Designing a nanobody against a bacterial DUF4325 domain-containing protein

The binder covers a mostly helical surface of a bacterial DUF4325 domain-containing protein, where aliphatic and aromatic side chains lie among acidic and basic ones. All structures and outcomes here come from computation, and none from measurement.

The target sequence is: MNENEILIKVFDIAKVDFVGSRFAGEEIRKIIDSAISKNKKAILDFENISGITQSFGDEIIGIYIRAFGIDFVKNNIEIINANDKIRTILNSVANYSKKLRKTA

The starting nanobody (VHH) is: QVQLQESGGGLVQAGGSLRLSCAGSGRTSDIIFTAWFRQAPGKEREFVSSIILSGGITVYRDSVKGRFTIARDNAANAVYLQMNSLKPEDTAVYYCAALLRGSRGLYWGQGTQVTVSS

Predicted complex (target, then binder):
Amino acid sequence: MNENEILIKVFDIAKVDFVGSRFAGEEIRKIIDSAISKNKKAILDFENISGITQSFGDEIIGIYIRAFGIDFVKNNIEIINANDKIRTILNSVANYSKKLRKTA
Amino acid sequence: QVQLQESGGGLVQAGGSLRLSCAGSGRTSDIIFTAWFRQAPGKEREFVSSIILSGGITVYRDSVKGRFTIARDNAANAVYLQMNSLKPEDTAVYYCAALLRGSRGLYWGQGTQVTVSS
């Protein structure tokens, strides 16, 4: 853990193992915003999370892709301890967000 | 629903400056971010700059970094793009766009023409 990174344990904020709402995502996004504004990488830790919805994924990743592009997100947000179901949903969110950024 | 209106475009000589404004009406309190895109004739629309309003976090296309500044005008409920050291390759229609809370897609303005002559 270094001073250039902020660890965000999703379970500690959501308090549930299946995270399904934009509201929970908005709370995490506020922490991500704070990390980025301090020039720190946000590390989203999905330990103890069994699943997420696309709405939650959109709040924590999709919005940033639409606002800043995929390369910014890759450099500033990292996902750890996510199971395959979670990664599949986040990839789906990333793909449609890239499309929306270009075609909108 | 939100409506966006760009203003401030025009004709300027290379090296000059312009300031674009994106004024919003409607559900403007629900805007999460505002962005500027541009499109030259025959080319794909390209990202220029964006700002996430809650944190003031900004990102710029590499080719405009250091020359363009995006900022929020708190009093006018608007976002502006200050464009300095303009080059002929900056010539395009500039569009502002916004994402509202809960929406997947962007709301777009009609665009404003910027023409930089050499």

Residues are numbered sequentially along each chain, without an antibody numbering scheme. At the outset, the binder's CDR1 rests on target Ile63, Arg66 and Ala67, while CDR2 lies around target Phe68 and reaches Asp33. CDR3 extends to target Glu26, Tyr96 and Leu100, and the framework meets the target's C-terminal end. Each design adds substitutions to the running best, initially the starting nanobody.

The first design is F33E+S103D. Phe33 in CDR1 packs against target Ile63, Arg66 and Ala67, and Ser103 in CDR3 only grazes Arg66. The pair is predicted to weaken binding greatly, and no reliable complex emerges. A carboxylate probably makes a poor replacement for a ring on this largely nonpolar patch, although Asp103 may share the blame.

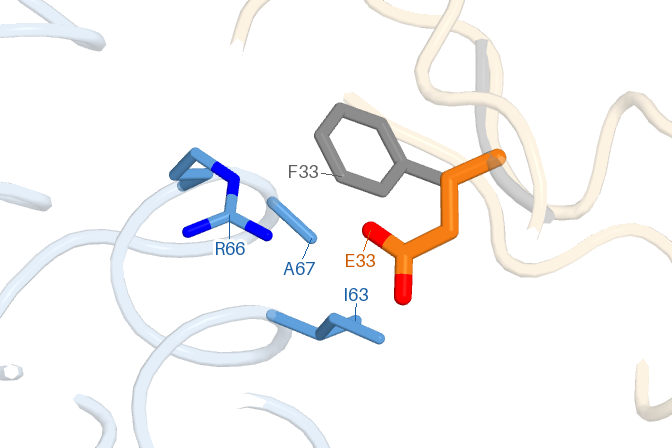
F33E is overlaid on the earlier pose near target Ile63, Arg66 and Ala67, with the old side chain gray, the new one orange and target residues blue. Throughout, dashed lines are the polar contacts of just the one model drawn; the text counts only contacts that most of the models share.

I57L+V59P alters CDR2, where Ile57 touches target Asp33, Ile36, Ser37 and Phe68, and Val59 touches Phe68 and Phe72. This design underperforms badly in silico, leaving its placement uncertain. Proline removes a backbone NH and may distort the strand, while leucine may fit differently from the beta-branched isoleucine.

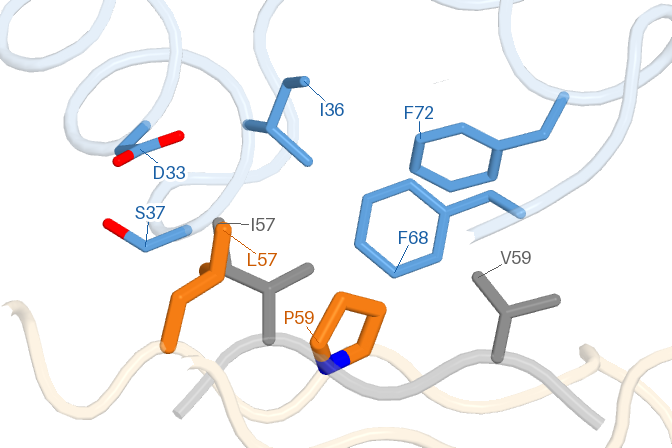
I57L+V59P is shown with target Asp33, Ile36, Ser37, Phe68 and Phe72.

In I52V+L99F+R104Y, the outgoing Ile52 of CDR2 contacts target Tyr64, Ala67 and Phe68. In CDR3, Leu99 contacts target Ile63, and Arg104 lies against Tyr96 and Leu100 with a backbone hydrogen bond to Arg66. The combination is expected to reduce affinity sharply and has no dependable pose. Valine may leave a gap, or the new rings may crowd CDR3.

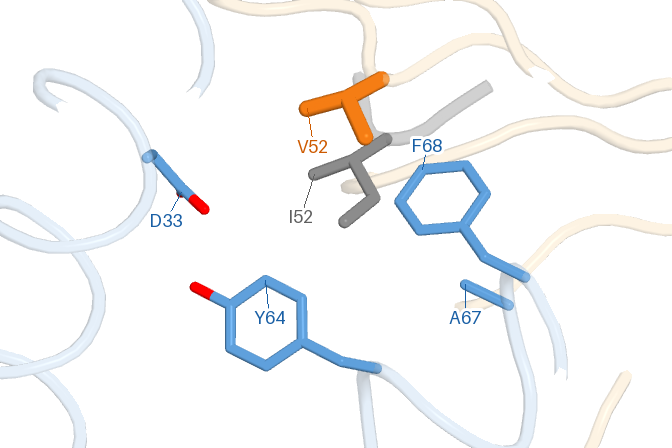
I52V is shown with target Asp33, Tyr64, Ala67 and Phe68.

F33W+S54K enlarges the ring over target Ile63, Arg66 and Ala67 and replaces Ser54, the CDR2 residue hydrogen-bonded to target Asp33. Predicted binding is about unchanged, and the starting nanobody remains the running best. The binder, however, docks differently: Trp33 now sits on target Ile36, Ser37 and Phe68, and Lys54 brushes Arg66 and Ala104. The tie therefore says little about how either residue suits the original pose.

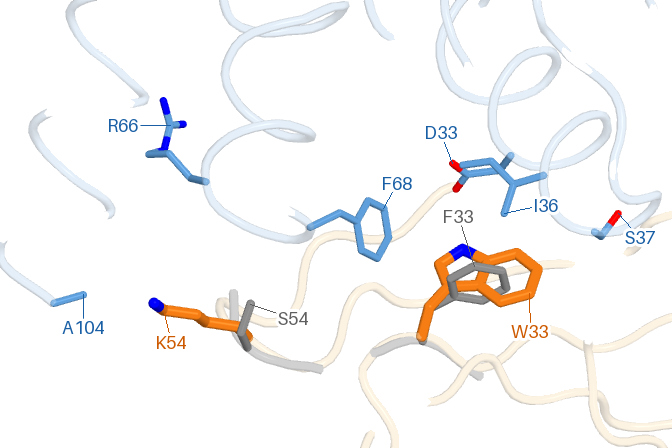
F33W+S54K is shown with the two binders overlaid, near target Ile36, Ser37, Arg66, Phe68 and Ala104.

Next comes I52F+R101P+R104K. Ile52 packs on target Tyr64, Ala67 and Phe68, and Arg104 on Tyr96 and Leu100. The binder's Arg101, in CDR3, forms a salt bridge with target Glu26, close to the like charge of Arg29. The set is predicted to be very harmful, with no trustworthy pose. Proline cannot keep the salt bridge and restricts the loop, and phenylalanine may be too bulky at 52.

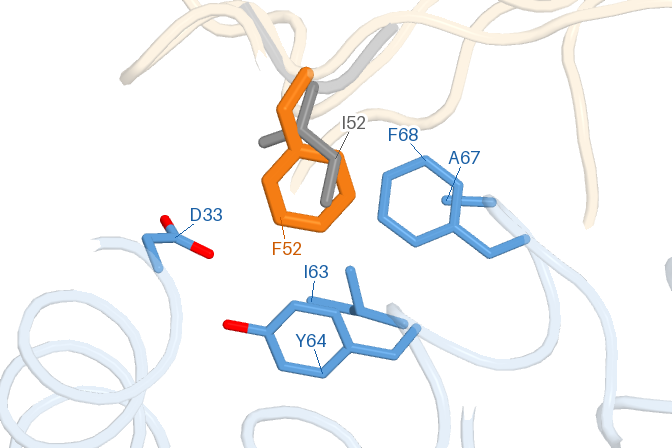
I52F is overlaid on the earlier pose among target Asp33, Ile63, Tyr64, Ala67 and Phe68.

L99D+R104V+G105Q changes CDR3, where Leu99 touches target Ile63, Arg104 touches Arg66, Tyr96 and Leu100, and Gly105 skims Leu100. The design is predicted to improve binding and becomes the running best. Asp99 forms a salt bridge with target Arg66, Val104 packs against Asp58 and Tyr96, and Gln105 still only skims Leu100. The binder's Ile52 loses touch with target Ala67. Adding a negative charge near Arg66 while removing a positive one plausibly helps, but no substitution can be credited alone.

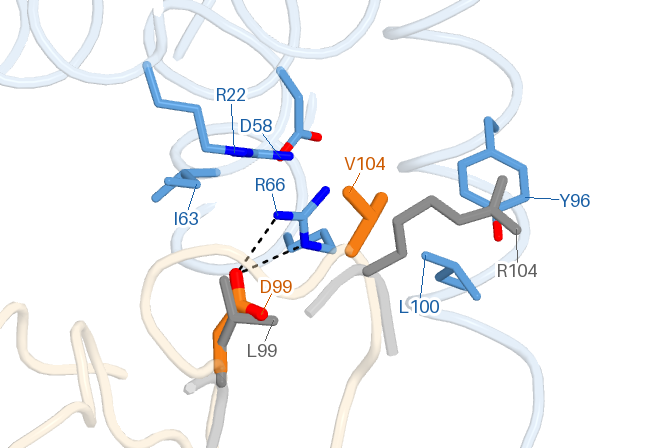
L99D and R104V are shown with target Asp58, Ile63, Arg66, Tyr96 and Leu100.

I52L+G55E reshapes the side chain on target Tyr64 and Phe68 and replaces Gly55, a CDR2 residue with no consistent contact. The pair is predicted to be harmless but brings no gain, and is not kept. Leu52 touches only target Phe68, while Glu55 reaches Asp33 and Ser37. The added contact may offset the lost one, or both may matter little.

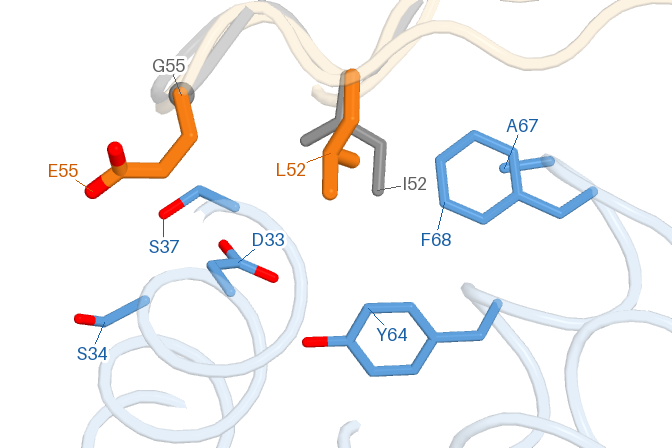
I52L+G55E is shown with target Asp33, Ser37, Tyr64 and Phe68.

F33W+R101Y+V104H replaces Phe33 over target Ile63, Arg66 and Ala67, Arg101 opposite Glu26, and Val104 against Asp58 and Tyr96. It is predicted to impair binding severely. Trp33 keeps target Arg66 and Ala67 but loses Ile63. Tyr101 lies against Arg22 and hydrogen-bonds to Glu59, and His104 packs on Tyr96 with a backbone hydrogen bond. The binder's Asp30 also gains a salt bridge with target Arg22. These new polar contacts apparently do not make up for losses such as the Glu26 salt bridge and the Ile63 packing.

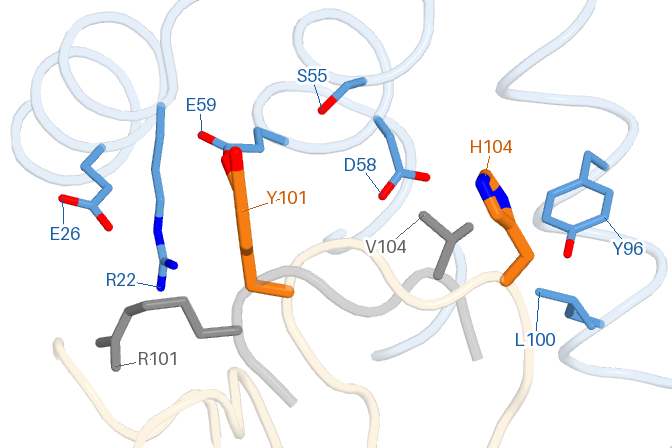
R101Y and V104H are shown with target Arg22, Glu26, Asp58, Glu59 and Tyr96.

G55E+S103E places glutamates at Gly55, which has no regular partner, and Ser103, which at the start only grazed target Arg66. A large drop in affinity is expected, and the pose is unresolved. Since Glu55 was tolerated earlier, suspicion falls on Glu103, the second acid tried at that position. The contacts offer no explanation.

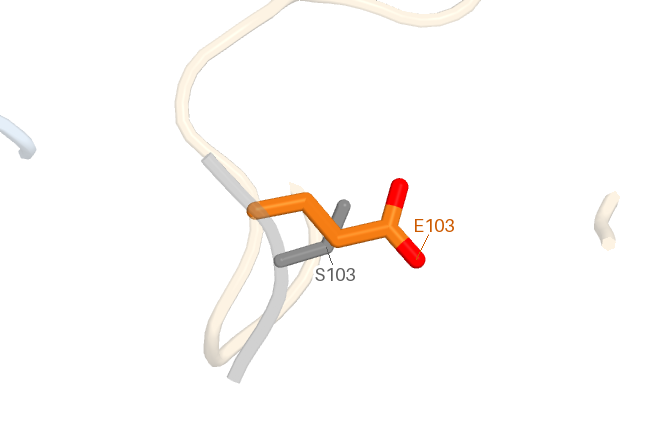
S103E is overlaid on the earlier pose, with no target residue close enough to draw.

With I32S+R101Y, the changes fall on Ile32 in CDR1, which touches target Ile63, and again on the partner of target Glu26. This design underperforms the running best in silico. Ser32 still touches Ile63, and Tyr101 packs on target Arg29 and Ile63. The binder's Ile52 regains target Ala67, but Val104 loses Asp58, and framework Phe37 loses the target's Arg101. Both tyrosine designs give up the Glu26 salt bridge, a likely cost, though the smaller Ser32 may also contribute.

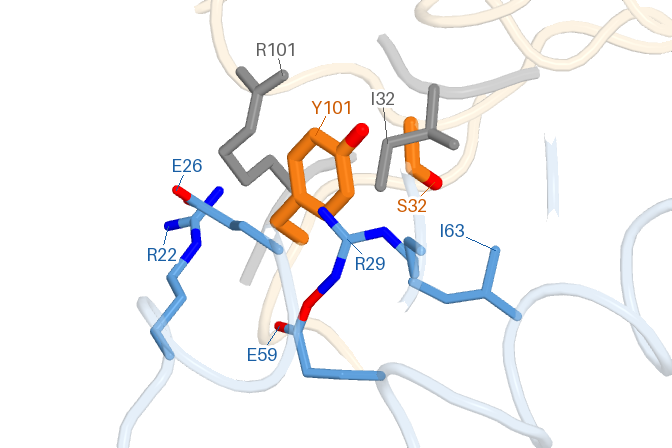
I32S+R101Y is shown with target Arg22, Glu26, Arg29, Glu59 and Ile63.

F33L+G102R+V104I involves Phe33 on target Ile63, Arg66 and Ala67, Gly102 lightly touching Arg22 and Glu59, and Val104 on Asp58 and Tyr96. Binding is predicted to weaken drastically, and the binder cannot be placed with confidence. Arginine at 102 could crowd or repel target Arg22, and leucine may cover less surface than the ring it replaces.

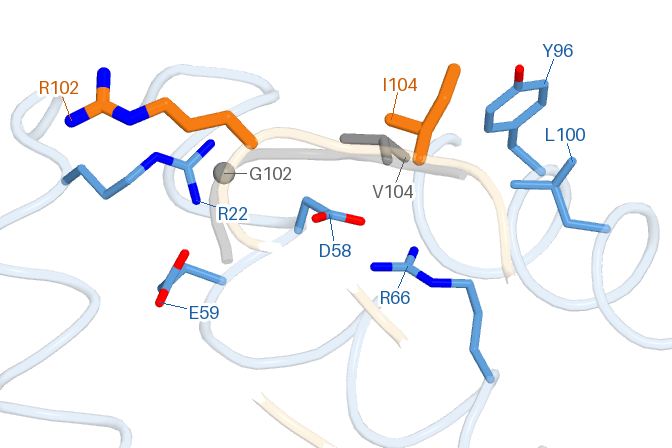
G102R and V104I are shown with target Arg22, Asp58, Glu59, Arg66 and Tyr96.

F33W+S50Y enlarges both Phe33, on the patch around target Ile63, and Ser50 in CDR2, which hydrogen-bonds to the backbone of target Ala67 and touches Phe68. The pair is predicted to be highly harmful and yields no credible complex. A serine this near the target backbone probably has little room to grow, and Trp33 may add to the crowding.

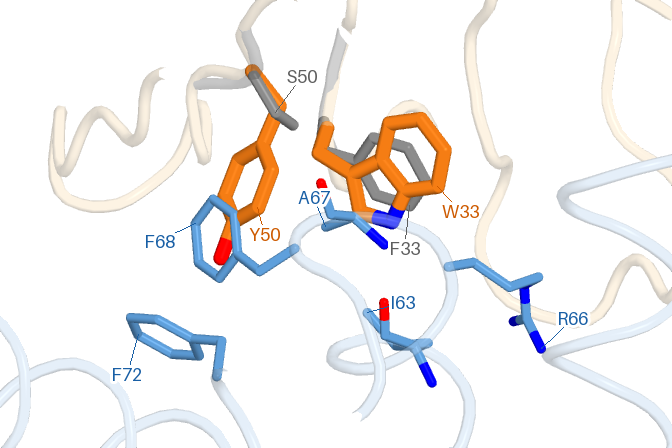
F33W+S50Y is overlaid on the earlier pose near target Ile63, Arg66, Ala67, Phe68 and Phe72.

V104W+Q105Y puts rings in place of Val104, against target Asp58 and Tyr96, and Gln105, at the edge of Leu100. The design falls far short of the running best in silico, without a settled pose. Adjacent bulky side chains may keep CDR3 from seating against Tyr96.

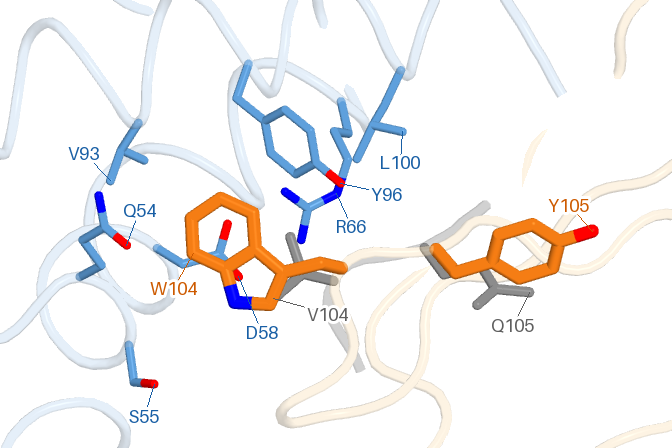
V104W+Q105Y is shown with target Asp58, Arg66, Val93, Tyr96 and Leu100.

S50F+V104L revisits the serine bonded to target Ala67 and the valine on Asp58 and Tyr96. It is expected to reduce affinity greatly, and its binding mode is uncertain. Phenylalanine, like tyrosine, adds bulk and removes the short hydrogen-bonding side chain at 50, so the result need not mean that leucine is unsuitable at 104.

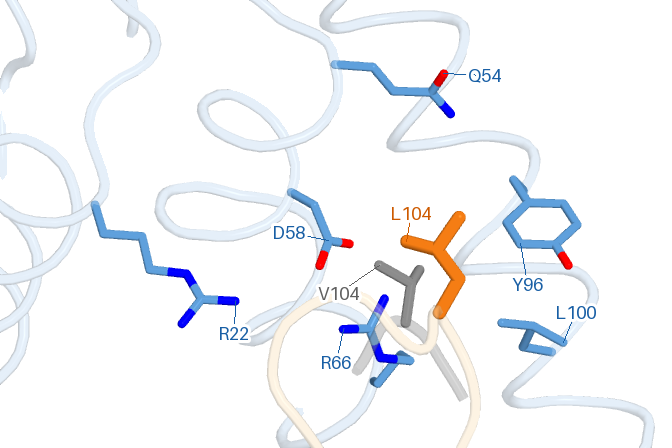
V104L is shown with target Arg22, Asp58, Arg66, Tyr96 and Leu100.

G55E+G56N replaces neighboring CDR2 glycines, neither in lasting contact with the target. The pair is predicted to strengthen binding and is carried into the running best. Glu55 packs against target Asp33 and Ser37, while Asn56 finds no steady partner. The binder's Ile52 regains target Ala67, and framework Arg45 hydrogen-bonds to the backbone of target Lys102 and Thr103. Glu55 made the same contacts earlier without a net gain, so Asn56 may help by shaping the turn, or Leu52 may have masked a benefit then.

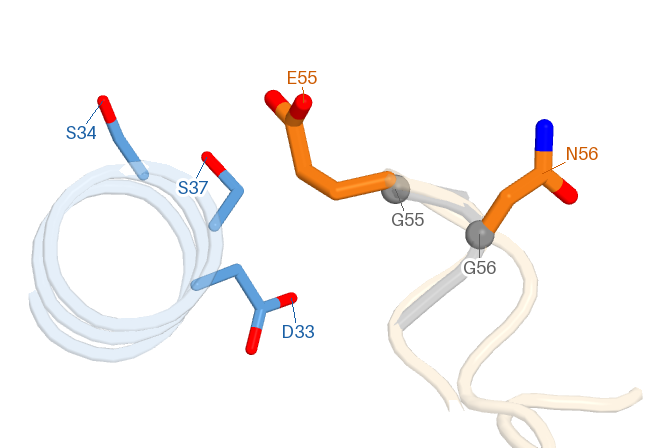
G55E+G56N is shown with target Asp33, Ser34 and Ser37.

I52L+L53F changes Ile52, on target Tyr64, Ala67 and Phe68, and Leu53, which makes no persistent contact. It outperforms the running best in silico and takes its place. Leu52 keeps Tyr64 and Phe68 but loses Ala67, and Phe53 has no steady contact either. The binder's Leu106 gains packing on target Arg101, while the Arg45 hydrogen bonds disappear. These contacts do not clearly explain the gain, which may reflect a small adjustment of the loop or pose.

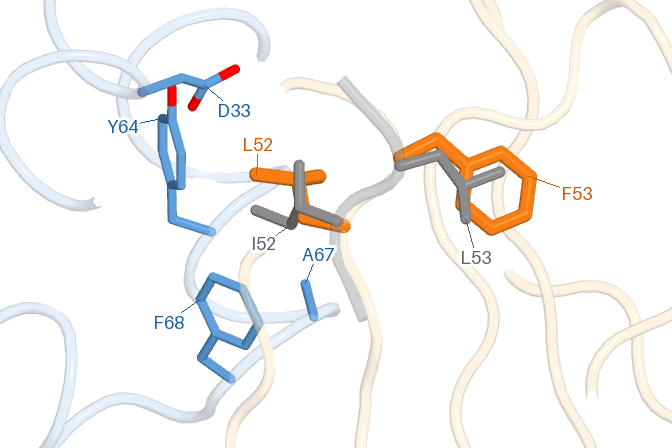
I52L+L53F is shown with target Asp33, Tyr64, Ala67 and Phe68.

L52N+G102T replaces the leucine against target Tyr64 and Phe68 and the glycine that grazes Arg22 and Glu59. The pair is predicted to impair binding heavily, with no convincing pose. A polar amide probably suits these aromatic rings poorly, and threonine may restrict a bend in CDR3 that glycine allows.

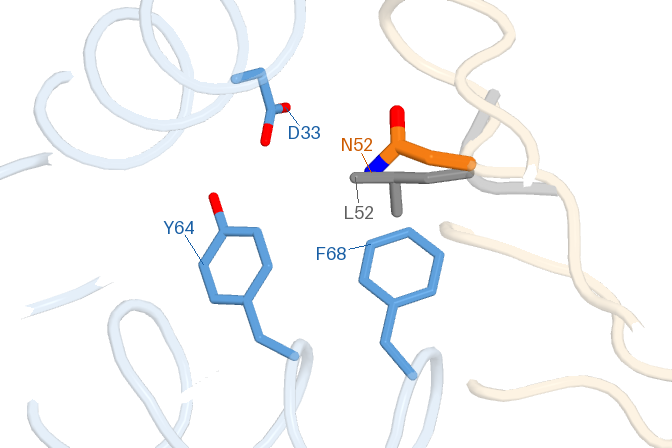
L52N is overlaid on the earlier pose near target Asp33, Tyr64 and Phe68.

The overall best design carries I52L+L53F+G55E+G56N+L99D+R104V+G105Q. It far outperforms the starting nanobody in silico, and its interface is modelled with confidence.

Its sequence is: QVQLQESGGGLVQAGGSLRLSCAGSGRTSDIIFTAWFRQAPGKEREFVSSILFSENITVYRDSVKGRFTIARDNAANAVYLQMNSLKPEDTAVYYCAADLRGSVQLYWGQGTQVTVSS

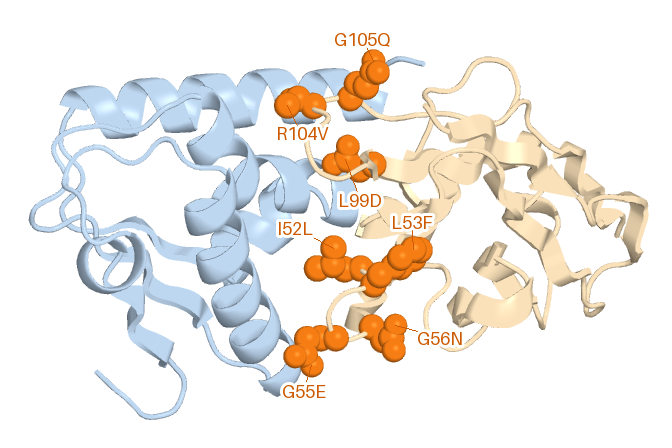
The final complex is shown with the target pale blue, the binder pale orange and the side chains that differ from the start as orange spheres.

The predictions favor a binder with closely fitted nonpolar side chains at the center of this surface. Binder Ile32 and Phe33 cover target Ile63, while leucine or isoleucine at 52, Ile57 and Val59 surround target Phe68, with Tyr64, Ile36 and Phe72 alongside. A small hydrogen-bonding residue suits position 50, facing the backbone of target Ala67. At the rim, Ser54 hydrogen-bonds to target Asp33, and Glu55 lies against Asp33 and Ser37.

In CDR3, the favored arrangement is an acid at 99 for target Arg66, an arginine at 101 for target Glu26, and a compact valine at 104 against target Asp58 and Tyr96. Binder Leu106 and framework Phe37, Phe47 and Trp108 add packing on the target's C-terminal end.

The predictions argue against rings at binder position 50, proline at 59 or 101, acids at 103, a polar residue at 52, bulk at 104, and replacing Phe33, Arg101 or Gly102. Every substitution was tried in combination, so these are likely preferences rather than isolated effects.